# Workshop: A Nanobody on the Helical Face of a STAS Domain

The target is a STAS domain-containing protein from Aquabacterium sp.; the sequence may be one domain of it. The binder is a nanobody of 121 residues, numbered sequentially along the chain.

Target sequence: MTSDYALPAELTIYTIGEVHAQCLNWMKQDQAEHIRLRINAGEVTEVDAAGIQLLLSLSKSLLADHRELQLLSPSTALAAACSALGVDSLLGSPERKGAAQ

Starting binder sequence: QVQLVESGGGLVQAGGSLRLSCAASGFTYRILATWWYRQAPGKEREWVAAINRSGSKTWYADSVKGRFTISRDNAKNTVYLQMNSLKPEDTAVYYCNVAYLVSGPGFGQYWGQGTQVTVSA

Structure prediction before any mutation:
């Protein structure tokens, strides 16, 4: 619980490779023991479309294993970016009971 | 050749106004969303505003709500940031960033080079 992975402040084309590796390591630590992969998103202050694409790709990979991505406390910057691109589904209901996506 | 050019920056007295432009050219695919960011000296880059493809929805950081307005003219492939009631803390280089549709999966992105805004007391 206290060790949930947190996305860094910068989620952009310049950080995507490092963040992707961190997310893969987080998935390995979880060992598919949970349906929802929890990732803290409250610290994200800078995001571009490459960052959003990483999150979409991660979500798709999890769905293939009948799992889902759960972004916790998404920052205002991240939420606005997702909404502007029409991918609000990434924001889901991270603090509440799961809703149909 | 893809280009994203910010303009409209300059020196202005506190309380004044500026309108920034973010003009896109050379994109063969449709631009989906545009963001404005800013970076003050010695600070991290900070999100300011966003607008969706049609311009029907906009989002603002709390620090600029009520003072800044983002808009777009799709015929000119240009996004604007109207900045009113400017304060010294608005002094920064302002950057635009776009997401655009590509022929494969995912989105393309492109960052502009920035335009300087300086607000004197």
């Amino acid at each position: 619980m206290t060790s949930d992975y947190a996305l860094p402040a910068e989620l952009t084309i310049y950080t995507i490779g490092e963040v992707h590796a961190q997310c893969l390591n987080w998935m390995k630590q979880d060992q598919a023991e949970h349906i929802r992969l929890r990732i803290n998103a409250g610290e994200v202050t800078e995001v571009d479309a490459a960052g959003i694409q990483l999150l979409l790709s991660l979500s798709k990979s999890l769905l293939a294993d009948h799992r889902e991505l759960q972004l916790l406390s998404p920052s205002t910057a991240l939420a606005a970016a997702c909404s502007a691109l029409g991918v609000d589904s990434l924001l889901g209901s991270p603090e509440r009971k799961g809703a149909a996506q | 050749q893809v280009q994203l050019v910010e303009s409209g920056g300059g020196l202005v007295q506190a309380g004044g106004s500026l309108r920034l432009s973010c003009a896109a050219s050379g994109f063969t695919y449709r631009i989906l969303a545009t963001w404005w960011y800013r970076q003050a000296p010695g600070k991290e880059r900070e999100w300011v505003a966003a607008i969706n493809r049609s311009g029907s929805k906009t989002w603002y950081a709390d620090s600029v709500k009520g003072r800044f307005t983002i808009s777009r003219d799709n015929a000119k492939n240009t996004v604007y940031l109207q900045m009113n009631s400017l304060k010294p803390e608005d002094t920064a280089v302002y950057y635009c960033n776009v997401a655009y549709l590509v022929s494969g999966p995912g989105f393309g992105q492109y960052w502009g080079q920035g335009t300087q805004v300086t607000v004197s007391a």

Structures and verdicts alike are computed, not measured: every "better" or "worse" here rests on predicted complexes.

The site is mostly two helical stretches of the target. One carries A49, A50, I52, Q53 and L56; the other carries T76, A77, A80, A81, S83, A84 and L85. Small alanines make much of it shallow and greasy. Beside them lie loop residues, including I13, V87 and the acidic pair E46 and D48.

In the starting model, the binder's framework handles the acidic edge: R45 forms a salt bridge with target E46, Y37 packs on E46 and hydrogen-bonds to the backbone of V47, and W111 hydrogen-bonds to D48. Framework W47 lies over T76, A77 and A80. The CDR loops cover the rest, and most swaps below fall there. Each mutant is compared with the best design so far, at first the starting binder.

## A33->L + F107->L

Problem: Would A33->L + F107->L likely compromise the hold of the binder on the target? A33 (CDR1) sits against target A84 and L85. F107 (CDR3) packs on L56 and L85, and its backbone hydrogen-bonds to Q53.

Solution: Yes, the hold is likely compromised, by a large margin. The model finds no reliable placement, so there are no new contacts to read. Extra bulk at 33 or the lost aromatic ring at 107 could be responsible; the pair can't say which. The starting binder remains the best design so far.

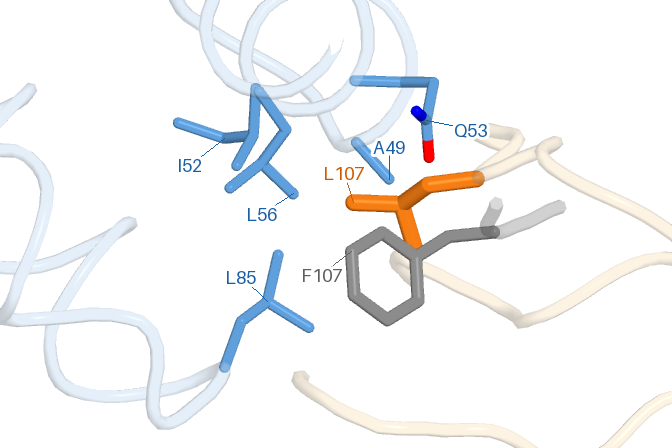
F107->L, laid onto the earlier design's pose, with target residues A49, I52, Q53, L56 and L85; old side chain gray, new one orange, target blue. These views use one predicted model apiece and draw its polar contacts as dashes; the discussion ignores those that don't recur across predictions.

## W59->F

Problem: If we introduce W59->F, should we expect the binder to improve? W59 (CDR2) packs on target A80, S83 and A84.

Solution: No, expect no meaningful change. F59 rests on the same three residues, probably because a smaller aromatic ring still covers this shallow patch. The swap is not carried forward.

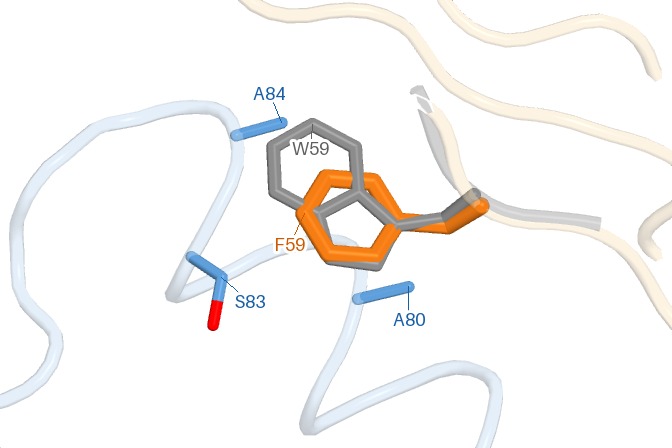
W59->F beside target residues A80, S83 and A84.

## A99->F

Problem: Does A99->F compromise recognition of the target? A99 (CDR3) is a small residue resting on target L85.

Solution: Yes, predicted recognition is badly compromised. The mutant has no dependable pose. F is greasy enough for L85, so the likelier trouble is size: a ring may not fit where a methyl group did. A99 stays.

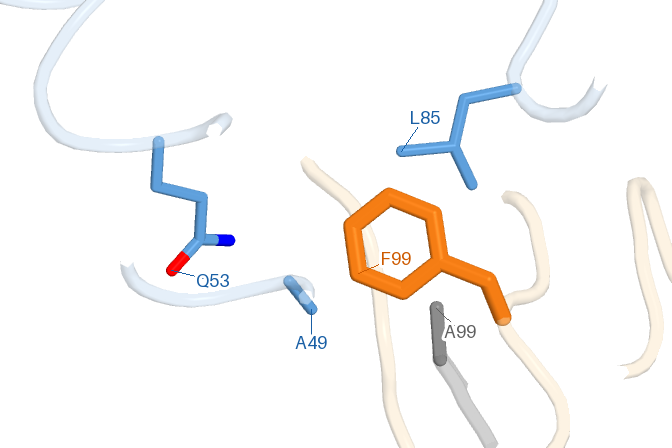
A99->F with target residues A49, Q53 and L85.

## A99->T + Q109->Y

Problem: Would A99->T + Q109->Y hurt how this binder sticks to the target? A99 touches L85, while Q109, also in CDR3, packs on I13 and D48.

Solution: Yes, it's predicted to hurt, and severely. Again the modelled complex can't be trusted. T is only a little larger than A but adds a polar hydroxyl, and Y is much bulkier than Q; either could matter, and the test doesn't separate them. Neither swap is kept.

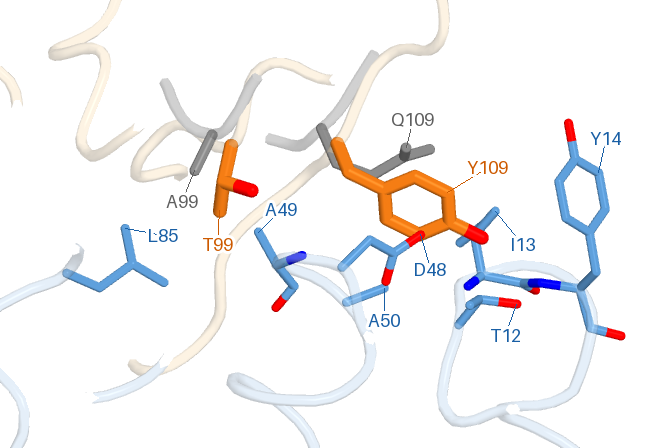
Q109->Y and A99->T, laid onto the earlier design's pose, with target residues T12, I13, Y14, D48, A49, A50 and L85.

## F107->W

Problem: Does F107->W confer improved recognition of the target? F107 packs on L56 and L85 and makes its backbone hydrogen bond to Q53.

Solution: Yes, recognition improves in the prediction. W107 reaches A49, I52, Q53, L56, L85 and V87. The backbone hydrogen bond is no longer listed, and binder L32 loses its packing on L85. The larger aromatic surface probably outweighs both losses. W107 is carried forward, and this mutant becomes the best design so far.

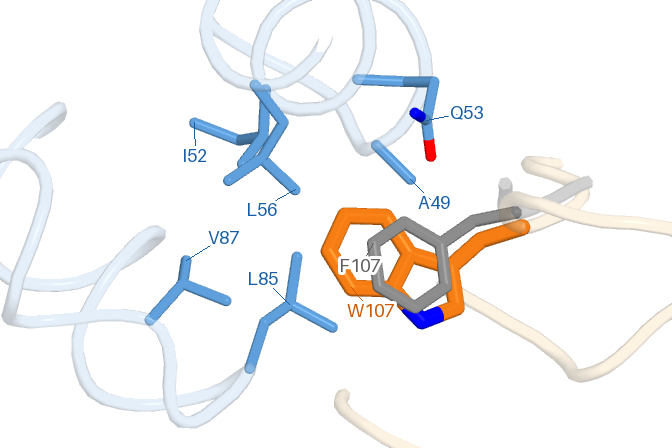
F107->W with target residues A49, I52, Q53, L56, L85 and V87.

## S56->T + W59->L

Problem: Can the S56->T + W59->L variant out-bind the best design so far? Both positions are in CDR2. S56 has no steady contact with the target; W59 covers A80, S83 and A84.

Solution: No, it is predicted to fall far short, with no pose worth interpreting. F59 was tolerated earlier, so the loss of an aromatic ring at 59 is a reasonable suspect, though S56->T came along and isn't cleared. The best design keeps S56 and W59.

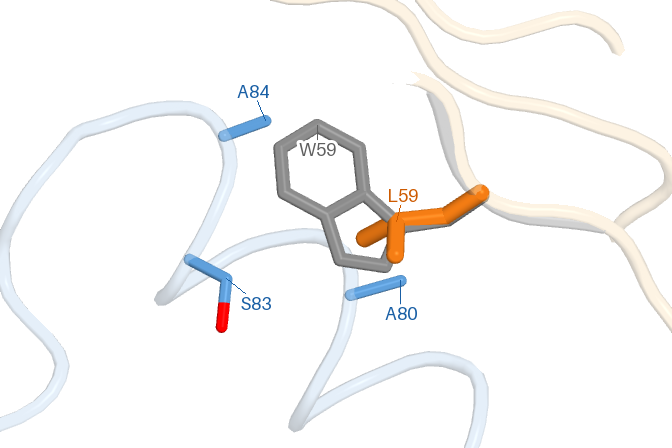
W59->L, laid onto the earlier design's pose, with target residues A80, S83 and A84.

## A33->L

Problem: Would A33->L alone likely compromise the hold of the binder on the target? A33 still packs on A84 and L85.

Solution: Yes, likely compromising it, and heavily. The predicted placement falls apart with this one swap. L is as greasy as its surroundings, which points to crowding rather than polarity. The first mutant's failure therefore needs nothing from F107->L, whose own effect stays unknown. A33 remains.

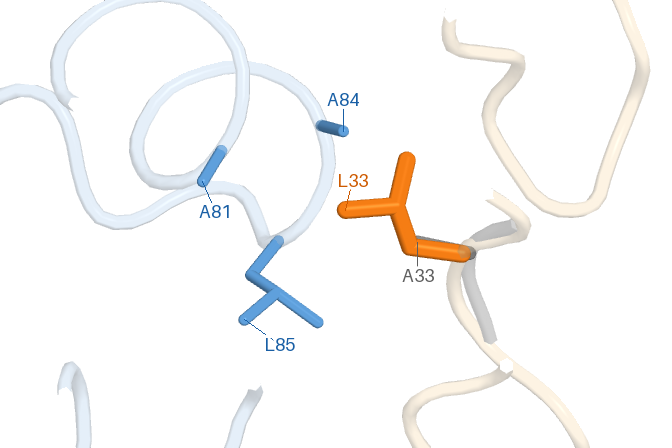
A33->L, laid onto the earlier design's pose, with target residues A81, A84 and L85.

## W35->V

Problem: If we introduce W35->V, should we expect the binder to improve? W35 (CDR1) lays a broad ring against target A81 and L85.

Solution: No, expect a steep decline. No credible pose survives. V is still hydrophobic but far smaller, so it probably leaves uncovered a surface that W fills. W35 is retained.

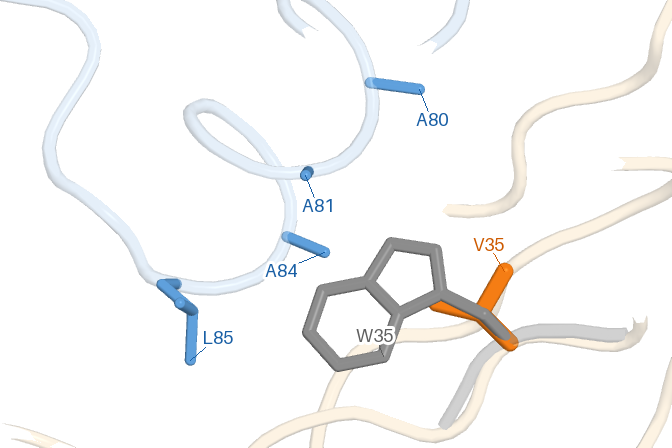
W35->V, laid onto the earlier design's pose, with target residues A80, A81, A84 and L85.

## I51->V

Problem: Does I51->V compromise recognition of the target? I51 (CDR2) only grazes target A84.

Solution: No, recognition is predicted to be essentially unaffected. V51 grazes A84 in the same way. The two side chains are alike in shape and greasiness, and little contact was at stake. The best design keeps I51.

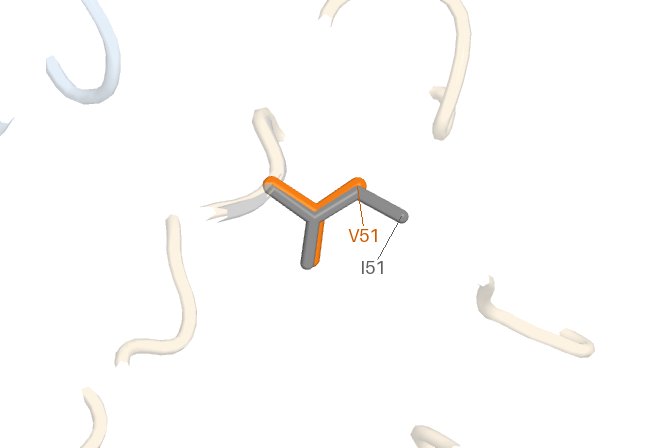
I51->V, with no target residue close enough to be drawn.

## A99->T + G106->D

Problem: Would A99->T + G106->D hurt how this binder sticks to the target? In the best design so far, A99 lightly touches A49 and L85, and G106 (CDR3) lightly touches Q53.

Solution: Yes, it's predicted to hurt a great deal, and the pose is lost. A99->T has now failed twice, each time with a partner. Here D106 also brings a negative charge and a side chain where glycine had none, so blame can't be assigned. Both positions revert.

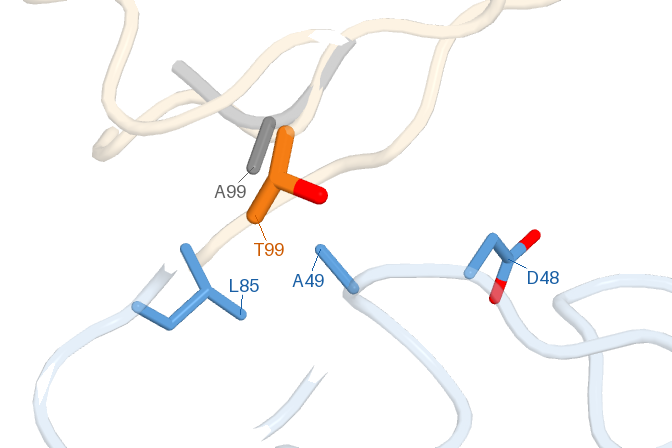
A99->T, laid onto the earlier design's pose, with target residues D48, A49 and L85.

## I51->W

Problem: Does I51->W confer improved recognition of the target? I51 has only its faint touch on A84.

Solution: No, recognition worsens sharply in the prediction. W51 touches A84 as faintly as I51 did, so the listed contacts don't explain the drop. One possibility is that so large a ring disturbs the binder itself. I51 stays.

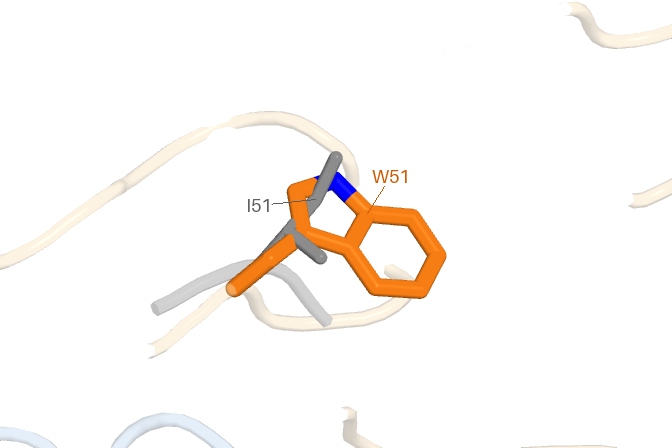
I51->W, with no target residue close enough to be drawn.

## A33->E

Problem: Can the A33->E variant out-bind the best design so far? A33 packs on A84 and L85.

Solution: No, it is expected to fall far short, without a believable pose. E is both larger than A and negatively charged, a poor match for a greasy spot beside alanine and leucine. A33 is kept.

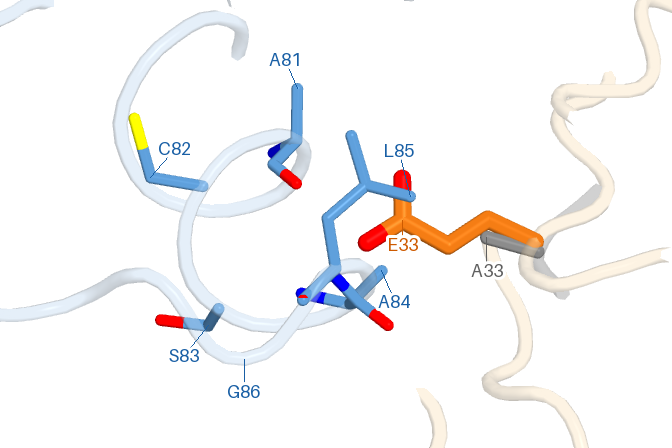
A33->E, laid onto the earlier design's pose, with target residues A81, C82, S83, A84, L85 and G86.

## W107->F + G108->D

Problem: Would W107->F + G108->D likely compromise the hold of the binder on the target? W107 packs on A49, I52, Q53, L56, L85 and V87; its CDR3 neighbor G108 just brushes A49.

Solution: Yes, likely compromising it, though the modelled complex holds together. F107 returns to L56 and L85 and regains its backbone hydrogen bond to Q53, D108 still brushes A49, and Q109 loses I13. The smaller ring fits the loss, in line with the earlier gain from F to W; what D108 adds is unclear. W107 and G108 stay.

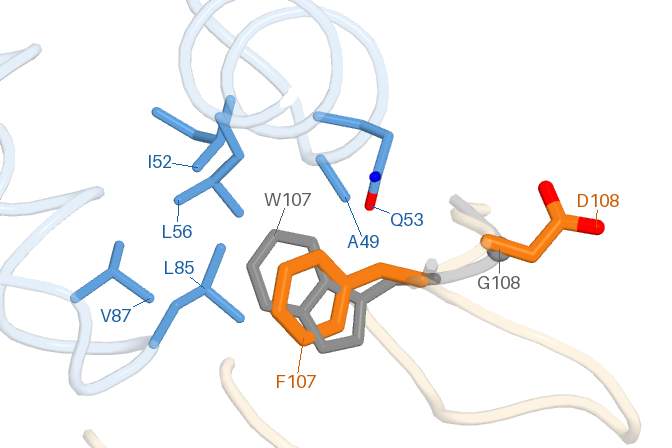
W107->F and G108->D with target residues A49, I52, Q53, L56, L85 and V87.

## L32->R + N97->I

Problem: If we introduce L32->R + N97->I, should we expect the binder to improve? L32 (CDR1) lightly touches A84 and L85, and N97 (CDR3) lightly touches V47 and D48.

Solution: No, expect no meaningful change. The R32 side chain hydrogen-bonds to the backbone of L85 and packs on that residue, while I97 keeps only a light touch on D48. W35 shifts, gaining D48, A49 and a hydrogen bond to the backbone of V47 but losing A81; Q109 loses I13. Gains and losses may simply cancel. Neither swap is carried forward.

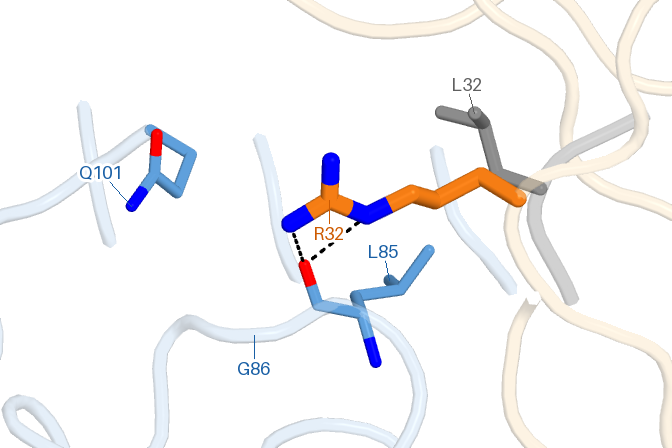
L32->R with target residues L85, G86 and Q101.

## W107->I + G108->N

Problem: Does W107->I + G108->N compromise recognition of the target? W107 spans its six target residues, and G108 brushes A49.

Solution: Yes, recognition is predicted to be severely compromised, with no firm pose. I107 is greasy but lacks the broad aromatic surface, a plausible cause; N108 adds bulk and polarity, and its share is unknown. Both original residues remain.

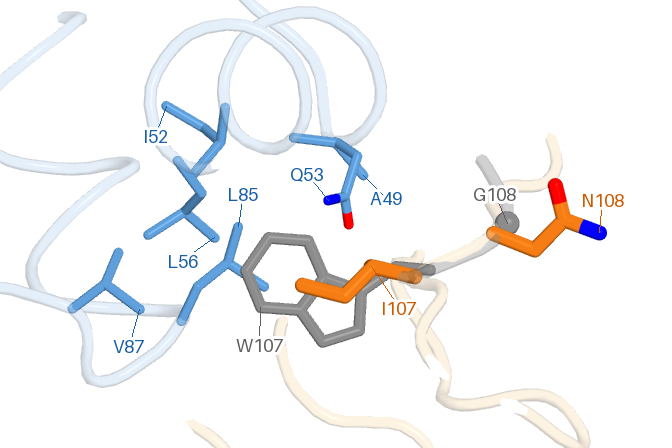
W107->I and G108->N with target residues A49, I52, Q53, L56, L85 and V87.

## Q109->T

Problem: Would Q109->T hurt how this binder sticks to the target? Q109 packs on I13, D48 and A49.

Solution: No, it should help, actually, according to the model. T109 keeps I13 and D48 but drops A49, and W107 loses V87. Fewer contacts don't explain a gain; perhaps a shorter polar side chain is easier to accommodate here. T109 joins W107 in the best design so far.

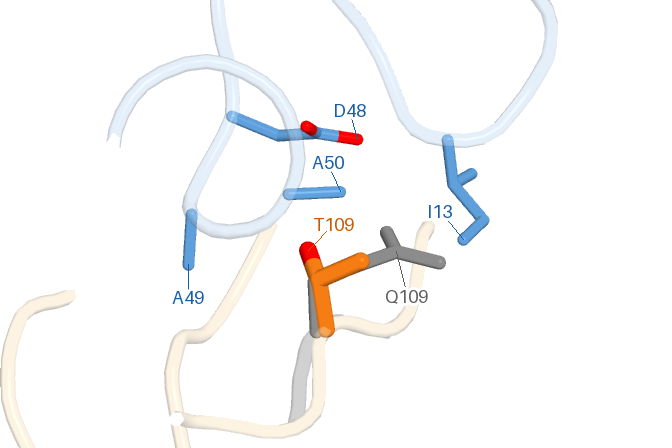
Q109->T with target residues I13, D48, A49 and A50.

## L32->H + A50->V

Problem: Does L32->H + A50->V confer improved recognition of the target? L32 now has no steady contact, and the binder's A50 (CDR2) lightly touches target A84.

Solution: Yes, predicted recognition improves. H32 packs on L85, and V50 packs on A80 and A84. The added greasy surface of V suits those alanines, but the two swaps arrive together and the credit can't be divided. Both are carried forward, alongside W107 and T109.

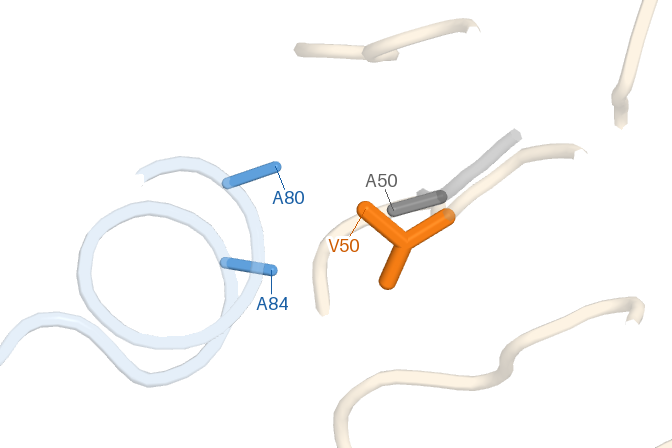
A50->V with target residues A80 and A84.

## A33->W + A99->L

Problem: Can the A33->W + A99->L variant out-bind the best design so far? A33 packs on A84 and L85; A99 lightly touches A49 and L85.

Solution: No, it falls far short in the prediction, and the pose can't be relied on. Both swaps put a large side chain where a small one sat, so crowding is again the likely reason, at one position or both. The two alanines stay.

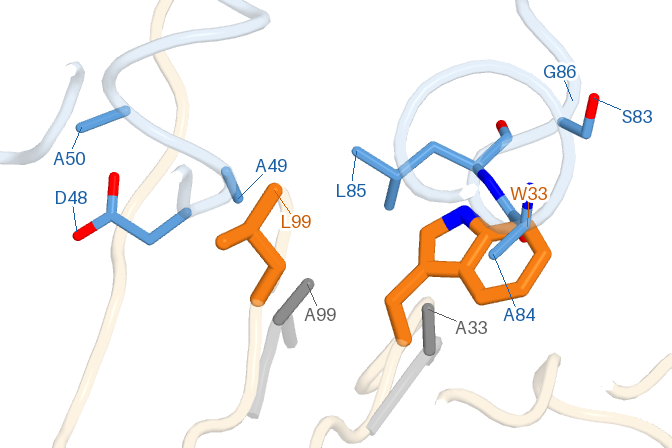
A33->W and A99->L, laid onto the earlier design's pose, with target residues D48, A49, A50, S83, A84, L85 and G86.

## R53->Y + T109->Y

Problem: Would R53->Y + T109->Y likely compromise the hold of the binder on the target? R53 (CDR2) barely meets A84, and T109 packs on I13.

Solution: Yes, likely compromising it. Y53 meets A84 no more firmly, while Y109 packs on I13, A49 and A50. More contact accompanies a worse prediction, so the contacts don't explain it, and the two swaps aren't separated. R53 and T109 remain.

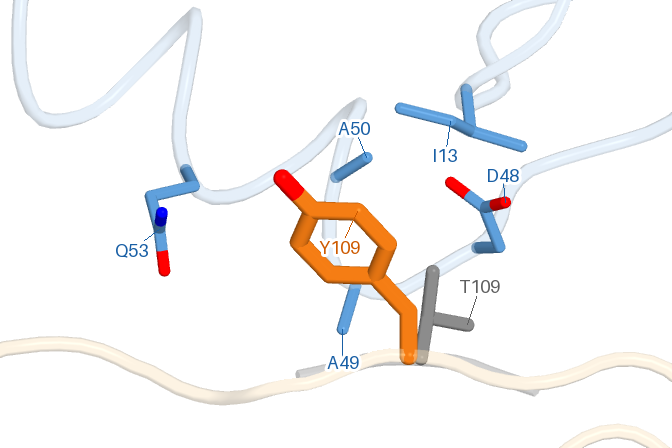
T109->Y with target residues I13, D48, A49, A50 and Q53.

## The design that stands at the end

The overall best carries four swaps from the start: L32->H, A50->V, F107->W and Q109->T. It is predicted to be far better than the starting binder, with a confidently modelled interface.

Final binder sequence: QVQLVESGGGLVQAGGSLRLSCAASGFTYRIHATWWYRQAPGKEREWVAVINRSGSKTWYADSVKGRFTISRDNAKNTVYLQMNSLKPEDTAVYYCNVAYLVSGPGWGTYWGQGTQVTVSA

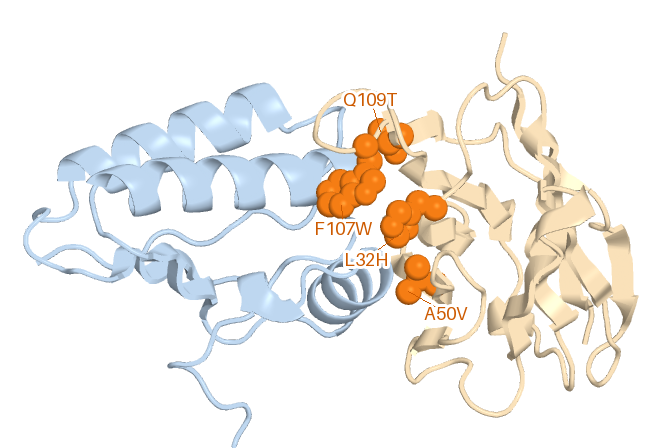
The whole final complex, target pale blue and binder pale orange, with the side chains that differ from the start as orange spheres.

## What this target wants from a binder

The predictions favor a broad aromatic at 107, where W beats F over the patch from A49 to V87. The aliphatic swaps there came with partners, so they are doubtful rather than excluded. W35 also looks essential in its one test, against V. At 59, W and F are equivalent; L failed, but only alongside another swap.

Keep 33 small: L and E each fail alone, and W fails in company. Keep 99 small too: F fails alone, while T and L failed only in combinations. At 51, V is as good as I, but W is costly.

At 109, a short T is favored over Q, and Y did poorly in both of its pairings. H32 and V50 are favored as a pair. Framework residues Y37, R45, W47 and W111 keep their contacts in the final model. R45 offers a positive charge to E46, a sensible match to preserve, though none of these four was tested.

Above all, avoid forcing bulk or charge into the tight spots facing A84 and L85, and don't equate more contacts with a better predicted binder.